The target is a DNA topoisomerase type IA zinc finger domain-containing protein from Bacillaceae.

Target sequence: MSDIICPECKTEYYLHHFKLPFKEPGETLRCKCGKELYSYDKGTDDYRLEEVGEYKKRMAALEEERSKYPTCDCGLKMVPRTGPYGNFFGCSKYPKGCKKIVKR

Starting binder sequence: HPYYYIFRRLIEILRRFIEEYGYEELEEEVEELAREVRRARSRRAARRLFRRVIRRIAYEFEEEELEELQRELQRAFEAV

The two are predicted to dock like this:
Amino acid sequence: MSDIICPECKTEYYLHHFKLPFKEPGETLRCKCGKELYSYDKGTDDYRLEEVGEYKKRMAALEEERSKYPTCDCGLKMVPRTGPYGNFFGCSKYPKGCKKIVKR
Amino acid sequence: HPYYYIFRRLIEILRRFIEEYGYEELEEEVEELAREVRRARSRRAARRLFRRVIRRIAYEFEEEELEELQRELQRAFEAV
Repeated sequence: MSDIICPECKTEYYLHHFKLPFKEPGETLRCKCGKELYSYDKGTDDYRLEEVGEYKKRMAALEEERSKYPTCDCGLKMVPRTGPYGNFFGCSKYPKGCKKIVKR
Repeated sequence: HPYYYIFRRLIEILRRFIEEYGYEELEEEVEELAREVRRARSRRAARRLFRRVIRRIAYEFEEEELEELQRELQRAFEAV
């Protein structure tokens, strides 16, 4: 489900949000066709547009890469990490999840 | 210098999150930010540099990871 659809070219976007720890100037966000889609004032909010097609490609690439990672004993997917002894897989929810590691 | 100290702490949080969640490819971007912030001539310049890197990182992190990062950055900034 998209957050914004451009009224001119019908391209669909997600509107991503991050709360900064400091204030910054606002921005006007535009479609690739030039149409203004979203505007926000100076404050701690940071917004970005991502085209839905690009998001889906990014998520598919992430899923493909992550499908190759081992599964932790706790059932969660493991992710590649770098530590003082080299590369390993660790639990994706470390440290809130388990602390299991797998040498890679 | 107060703006260097604050942004150094924020950058340390970024480093920890990149290592914790396995975003090795972002390590060089964060280290470049650290070097640029050290050379920044104003608080505004340091803020703009940090915002740029946040936007790059936000593209890579999952939403839950970003929410946790946001909380840590807010807490660190308020502690100063």

All structures and binding effects described here are computed predictions, not measurements.

Would L69D leave the binder holding the target any differently from the starting design, which is the first baseline?

Result: Yes, far more weakly, by prediction. The binder's L69, in helix 4, rests against target F18, and the aspartate variant has no reliable bound structure. A charged group is probably a poor replacement for hydrocarbon beside that aromatic ring. L69 stays.

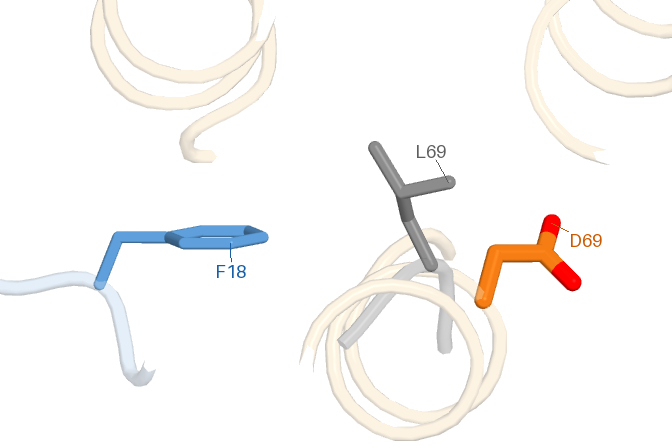
L69D is overlaid on the earlier pose, with the old side chain gray, the new one orange and target F18 blue. The close-ups each come from a single predicted structure, whose polar contacts are dashed; the text counts only contacts that most of the models share.

With Y59W and Q70V, does the binder become less sticky toward the target?

Result: Yes, it is predicted to be much less sticky. In the baseline, binder Y59 lies against target R58 and hydrogen-bonds to it through its own backbone. Binder Q70 touches target F18 and K19 and hydrogen-bonds to the K19 backbone. The variant cannot be placed with confidence, and neither substitution can be blamed alone. Both are dropped.

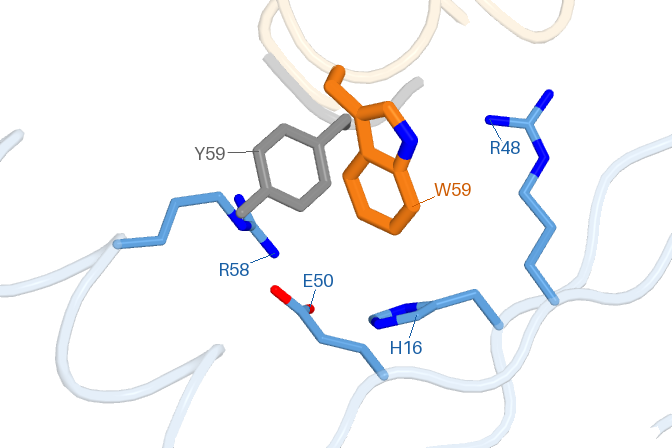
Y59W is shown with target H16, R48, E50 and R58.

Does binding rise after R51Y, R55Q and Q70E?

Result: No, predicted binding falls steeply, and the baseline stands. In helix 3, binder R51 forms salt bridges with target E24 and D46, and binder R55 with target E27 and D46. Removing both positive charges from this acidic patch is a plausible cause, but the variant's pose is uncertain and Q70 changes too.

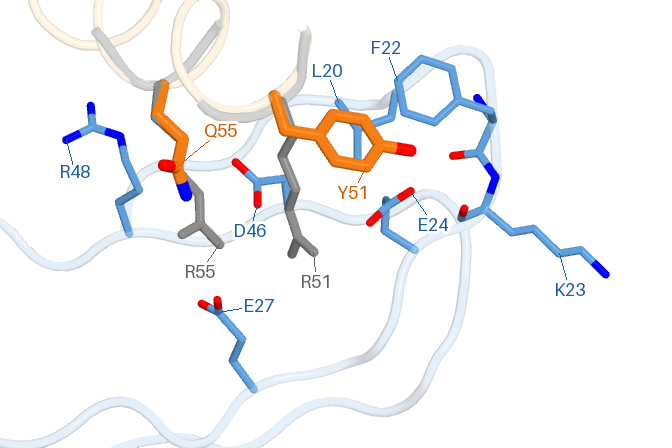
R51Y and R55Q are overlaid on the earlier pose near target E24, E27 and D46.

What do F50L, E62W and F77I do to the binder's affinity?

Result: They lower the predicted affinity and are not kept. Binder F50 and F77 both meet target F22, with F77 also reaching P21, while the binder's loop residue E62 pairs with target R66. Smaller hydrophobic side chains or the missing salt bridge could be responsible, and no dependable pose distinguishes them.

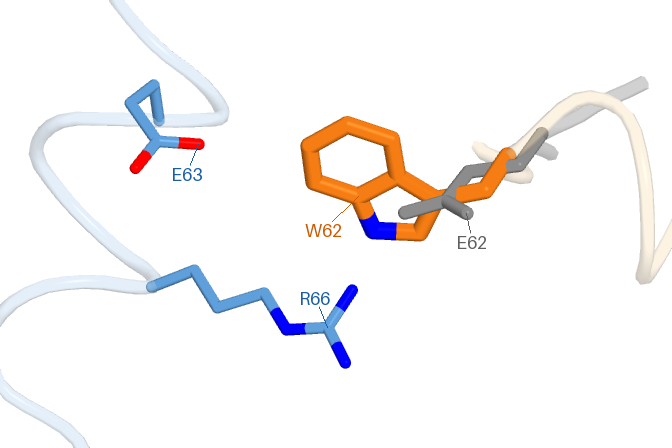
E62W is shown with target E63 and R66.

In short, what is the expected effect of Q70Y on binding?

Result: It is expected to diminish binding, so Q70 stays. The glutamine both lies along target F18 and K19 and bonds to the K19 backbone. A bulky, less flexible tyrosine may be unable to do both, though its position is unresolved.

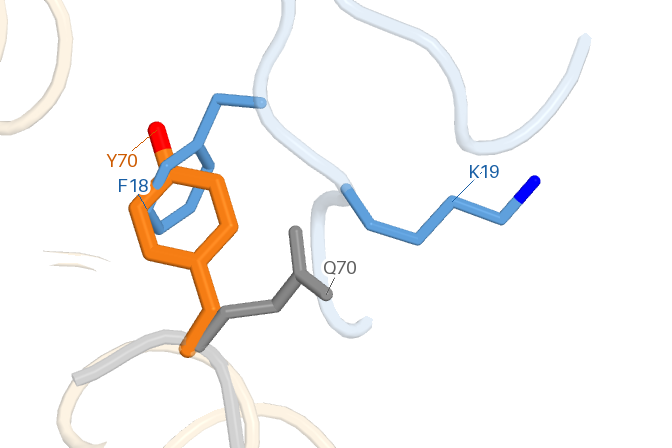
Q70Y is overlaid on the earlier pose beside target F18 and K19.

Would R47I with L66D make the binder hold on any differently from the baseline?

Result: Yes, modelled binding is far weaker, with no trustworthy pose. Binder R47 leans on target F22 and pairs with target E24, while binder L66 touches target F18. Isoleucine cannot make the salt bridge, and aspartate brings charge to a hydrophobic contact. Either could hurt, and neither is kept.

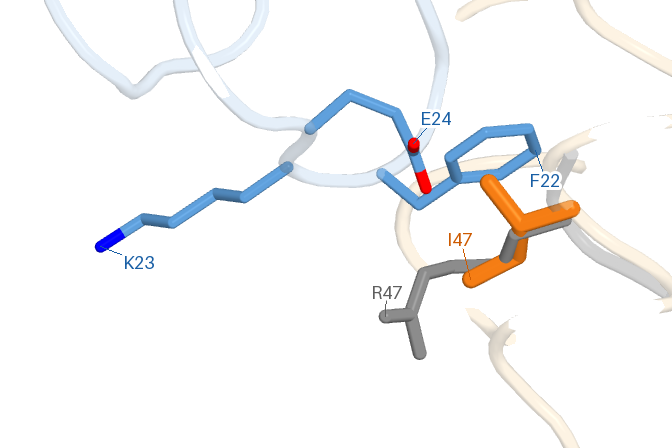
R47I is overlaid on the earlier pose near target F22, K23 and E24.

With R51L, does the binder become less sticky?

Result: Yes, it is predicted to be less sticky. Leucine keeps the arginine's contact with target L20 and E24. It loses the salt bridges to target E24 and D46 and the hydrogen bonds to Y40 and the P25 backbone. Binder L73 also leaves target P21. Filling the space is apparently not enough here without arginine's charged, hydrogen-bonding tip. R51 stays.

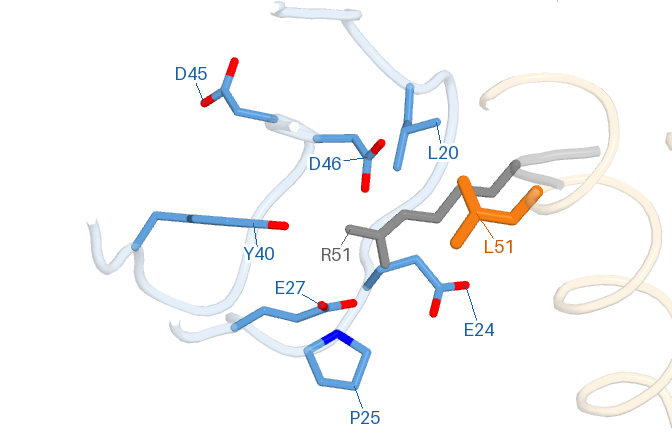
R51L is shown with target L20, E24, P25, Y40 and D46.

Does binding rise after R51E and E68R?

Result: No, computed binding falls sharply, and both are discarded. Each reverses a charge in a salt bridge: binder R51 pairs with target E24 and D46, and binder E68 with target K96. Repulsion could arise at either site, although the variant yields no reliable complex to inspect.

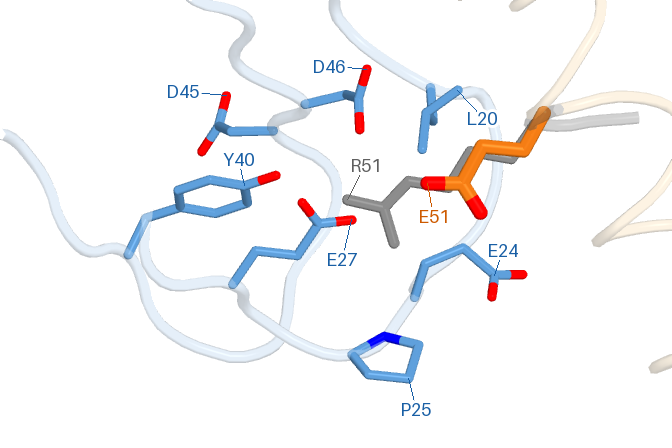
R51E is shown with target E24, E27, Y40, D45 and D46.

What does E19N do to affinity for the target?

Result: It raises the predicted affinity and enters the baseline. Binder E19, in helix 1, hydrogen-bonds through its backbone to target R81. The asparagine instead sits against R81 and bonds to the backbone of target T82. The short, neutral amide seems to suit this strand, even though binder E62 loses its salt bridge to target R66.

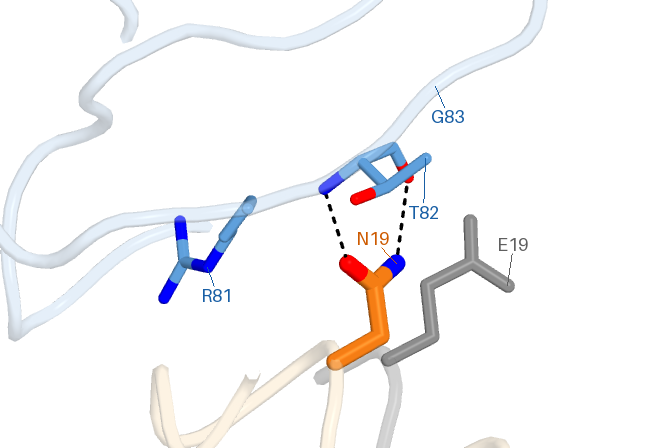
E19N is shown with target R81, T82 and G83.

Briefly, what effect are L10F and F77I expected to have?

Result: Essentially no effect on binding is expected, so the baseline is unchanged. Binder L10 only grazes target P21 and F22, whereas phenylalanine settles against both. At binder position 77, isoleucine keeps P21 but gives up F22. Elsewhere, binder Y23 and F50 gain contact with target R66 and P21 respectively, and binder R55 loses its hydrogen bond to target Y40. The gains and losses may cancel.

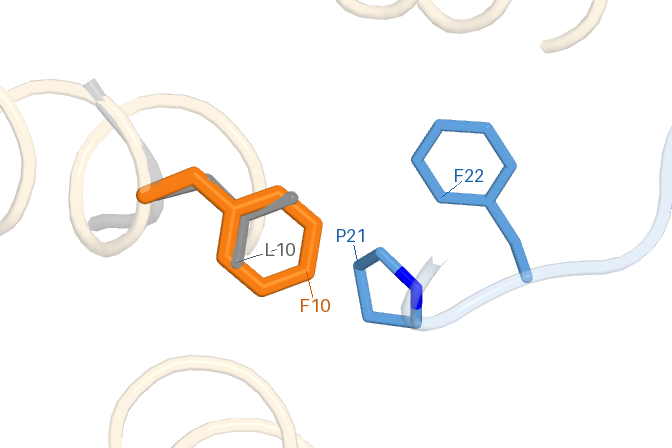
L10F is shown with target P21 and F22.

Would E27D and L66F change how tightly the binder holds the target?

Result: Yes, it is predicted to hold more weakly, and neither is kept. Binder E27 just brushes target T82, and the shorter aspartate makes no lasting contact. Binder position 66 meets target F18 as either leucine or phenylalanine. These small differences do not explain the decline.

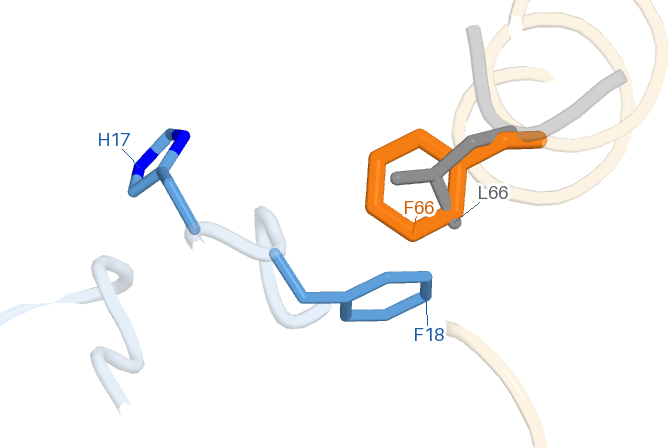
L66F is shown with target H17 and F18.

With Y59D and F77Y, does the binder become less sticky?

Result: No, it is predicted to become stickier, and both join E19N in the baseline. Binder Y59, which by now rests against target H16 and R48, gives way to an aspartate that forms a salt bridge with R48 and bonds through its backbone to target R58. Binder Y77 preserves the ring's contact with target P21 and F22. Binder R47 gains a hydrogen bond to the target's K23 backbone, while binder R55 loses its bond to target Y40. The new charge pair may help, but its contribution is not isolated.

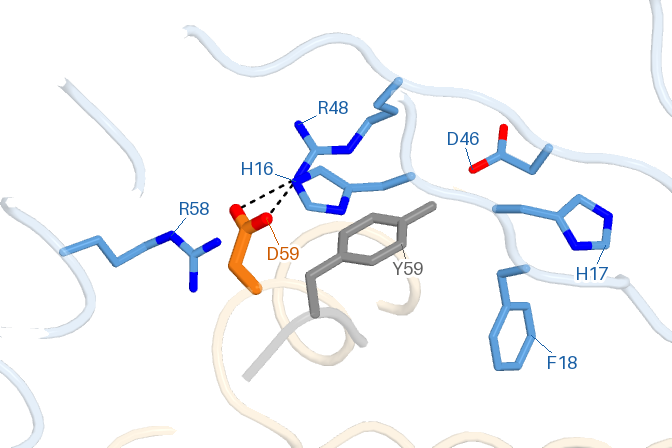
Y59D is shown with target H16, R48 and R58.

Does binding rise after Q74R?

Result: No, predicted binding stays about flat, and Q74 remains. The glutamine only skims target L20 and P21. Arginine extends toward target K19 and T44 as well, but just as lightly, which suggests a position at the rim of the interface.

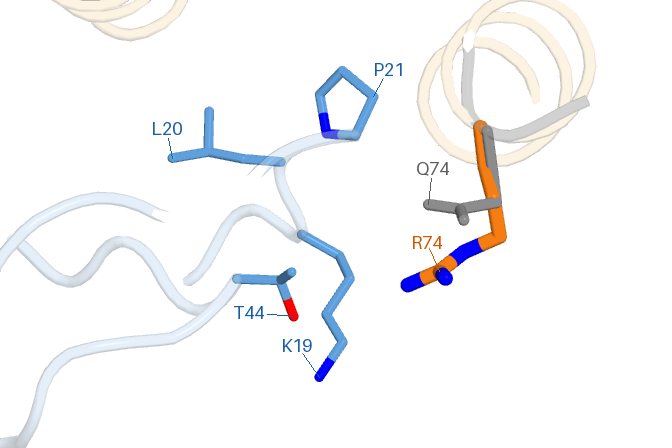
Q74R is shown with target K19, L20, P21 and T44.

What do R51P and L73E do to affinity?

Result: They greatly lower the computed affinity, and the baseline stands. Binder R51 ties together target L20, E24, P25, Y40 and D46, while binder L73, in helix 4, lies against target F18 and P21. Proline cannot supply arginine's polar bonds and may kink helix 3, and glutamate puts a charge on a hydrophobic surface. With no reliable pose, the two effects cannot be told apart.

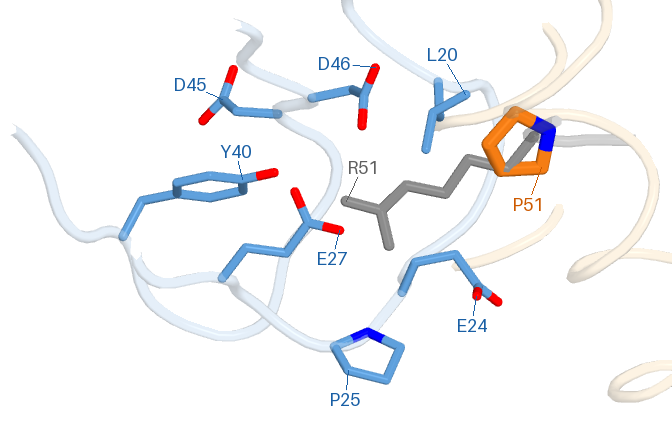
R51P is overlaid on the earlier pose near target L20, E24, P25, Y40 and D46.

What is the expected effect of E20K and V53L?

Result: They are expected to diminish binding and are dropped. Binder position 20 keeps its backbone hydrogen bond to target R81, and binder position 53 has no stable target contact in either form. Other contacts are both gained and lost, giving no clear explanation. Lysine near the positive R81 could be unfavorable, or leucine could disturb the binder's own packing.

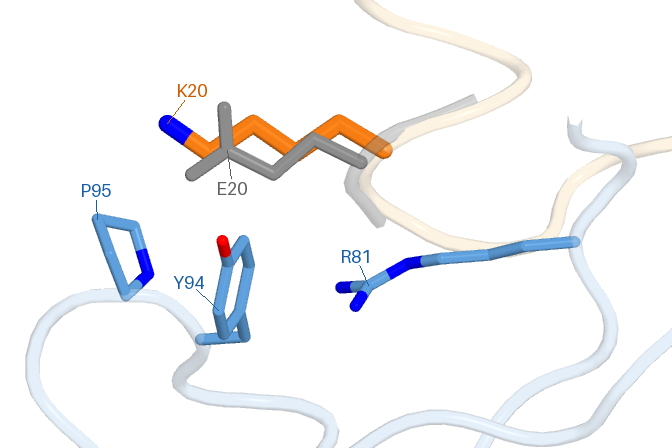
E20K is shown with target R81, Y94 and P95.

Would E25R, I54M and E65H leave the binder holding the target any differently from the baseline?

Result: Yes, more strongly, by prediction, and all three enter the baseline. Binder E25, in helix 2, has no lasting target contact, but arginine reaches target E65 and forms a salt bridge. Binder I54 touches target F18, and the longer methionine spans both F18 and L20. Binder position 65 does not engage the target before or after. Binder R55 and A58 gain contact with target F18 as binder L66 and L73 lose it. Binder F50 reaches target P21, and binder R47 gives up its bond to target K23. The added charge pair and the repacking are both plausible contributors, but no substitution is tested alone.

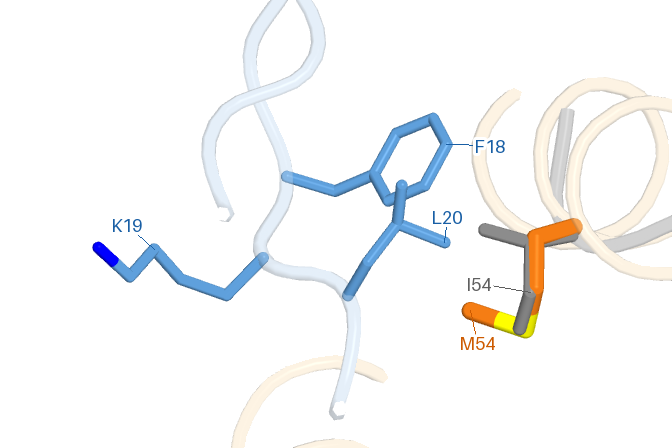
I54M is shown with target F18, K19 and L20.

With R25Y, R47Q and R51E, does the binder become less sticky?

Result: Yes, it is predicted to be far less sticky, and none is kept. Binder Y25 loses the salt bridge to target E65 and only grazes target R66. Binder Q47 still leans on target F22 but no longer pairs with target E24. Binder E51 stays against target L20, yet now places a negative charge beside target E24 and D46. Lost salt bridges and new repulsion probably outweigh a hydrogen bond gained between binder E24 and target T82.

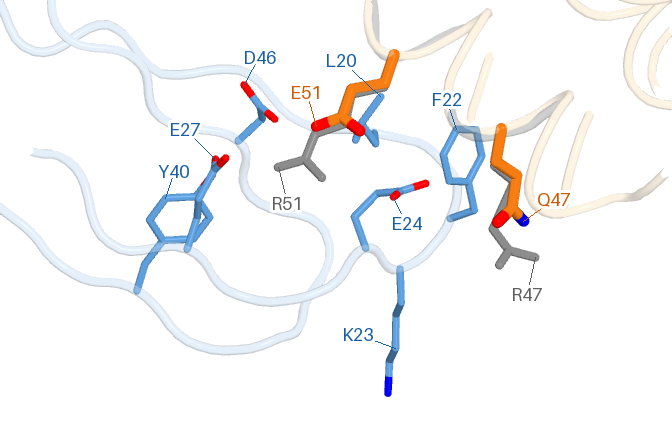
R51E and R47Q are shown with target L20, F22, E24 and D46.

The best design carries E19N, E25R, I54M, Y59D, E65H and F77Y. It is predicted to bind far better than the starting design, and its interface is modelled with confidence.

Final binder sequence: HPYYYIFRRLIEILRRFINEYGYERLEEEVEELAREVRRARSRRAARRLFRRVMRRIADEFEEEHLEELQRELQRAYEAV

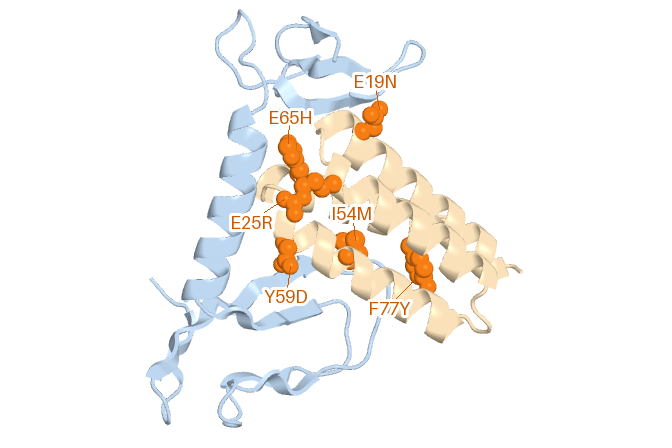
The final complex is shown with the target pale blue, the binder pale orange and the side chains that differ from the start as orange spheres.

What, then, does this target want from a binder?

The predictions favor arginines at binder positions 47, 51 and 55, facing the acidic patch of target E24, E27 and D46. The evidence is firmest for R51: every variant replacing it fares worse, including leucine alone. They also favor hydrophobic cover for target F18, L20, P21 and F22, supplied in the best design by rings at binder positions 7, 50 and 77 together with M54 and L73. Leucine is worth keeping at binder position 69 too, although it is not among the final contacts.

Around this core, the predictions favor amides that bond to the target backbone, binder N19 to target T82 and binder Q70 to target K19. Binder D59 and R25 add charge pairs with target R48 and E65, though each arrives alongside other substitutions. The changes to avoid are an acid or proline at binder position 51, acids in place of the leucines at 66, 69 and 73, and a bulky ring at 70, bearing in mind that of these only L69D and Q70Y are tested singly.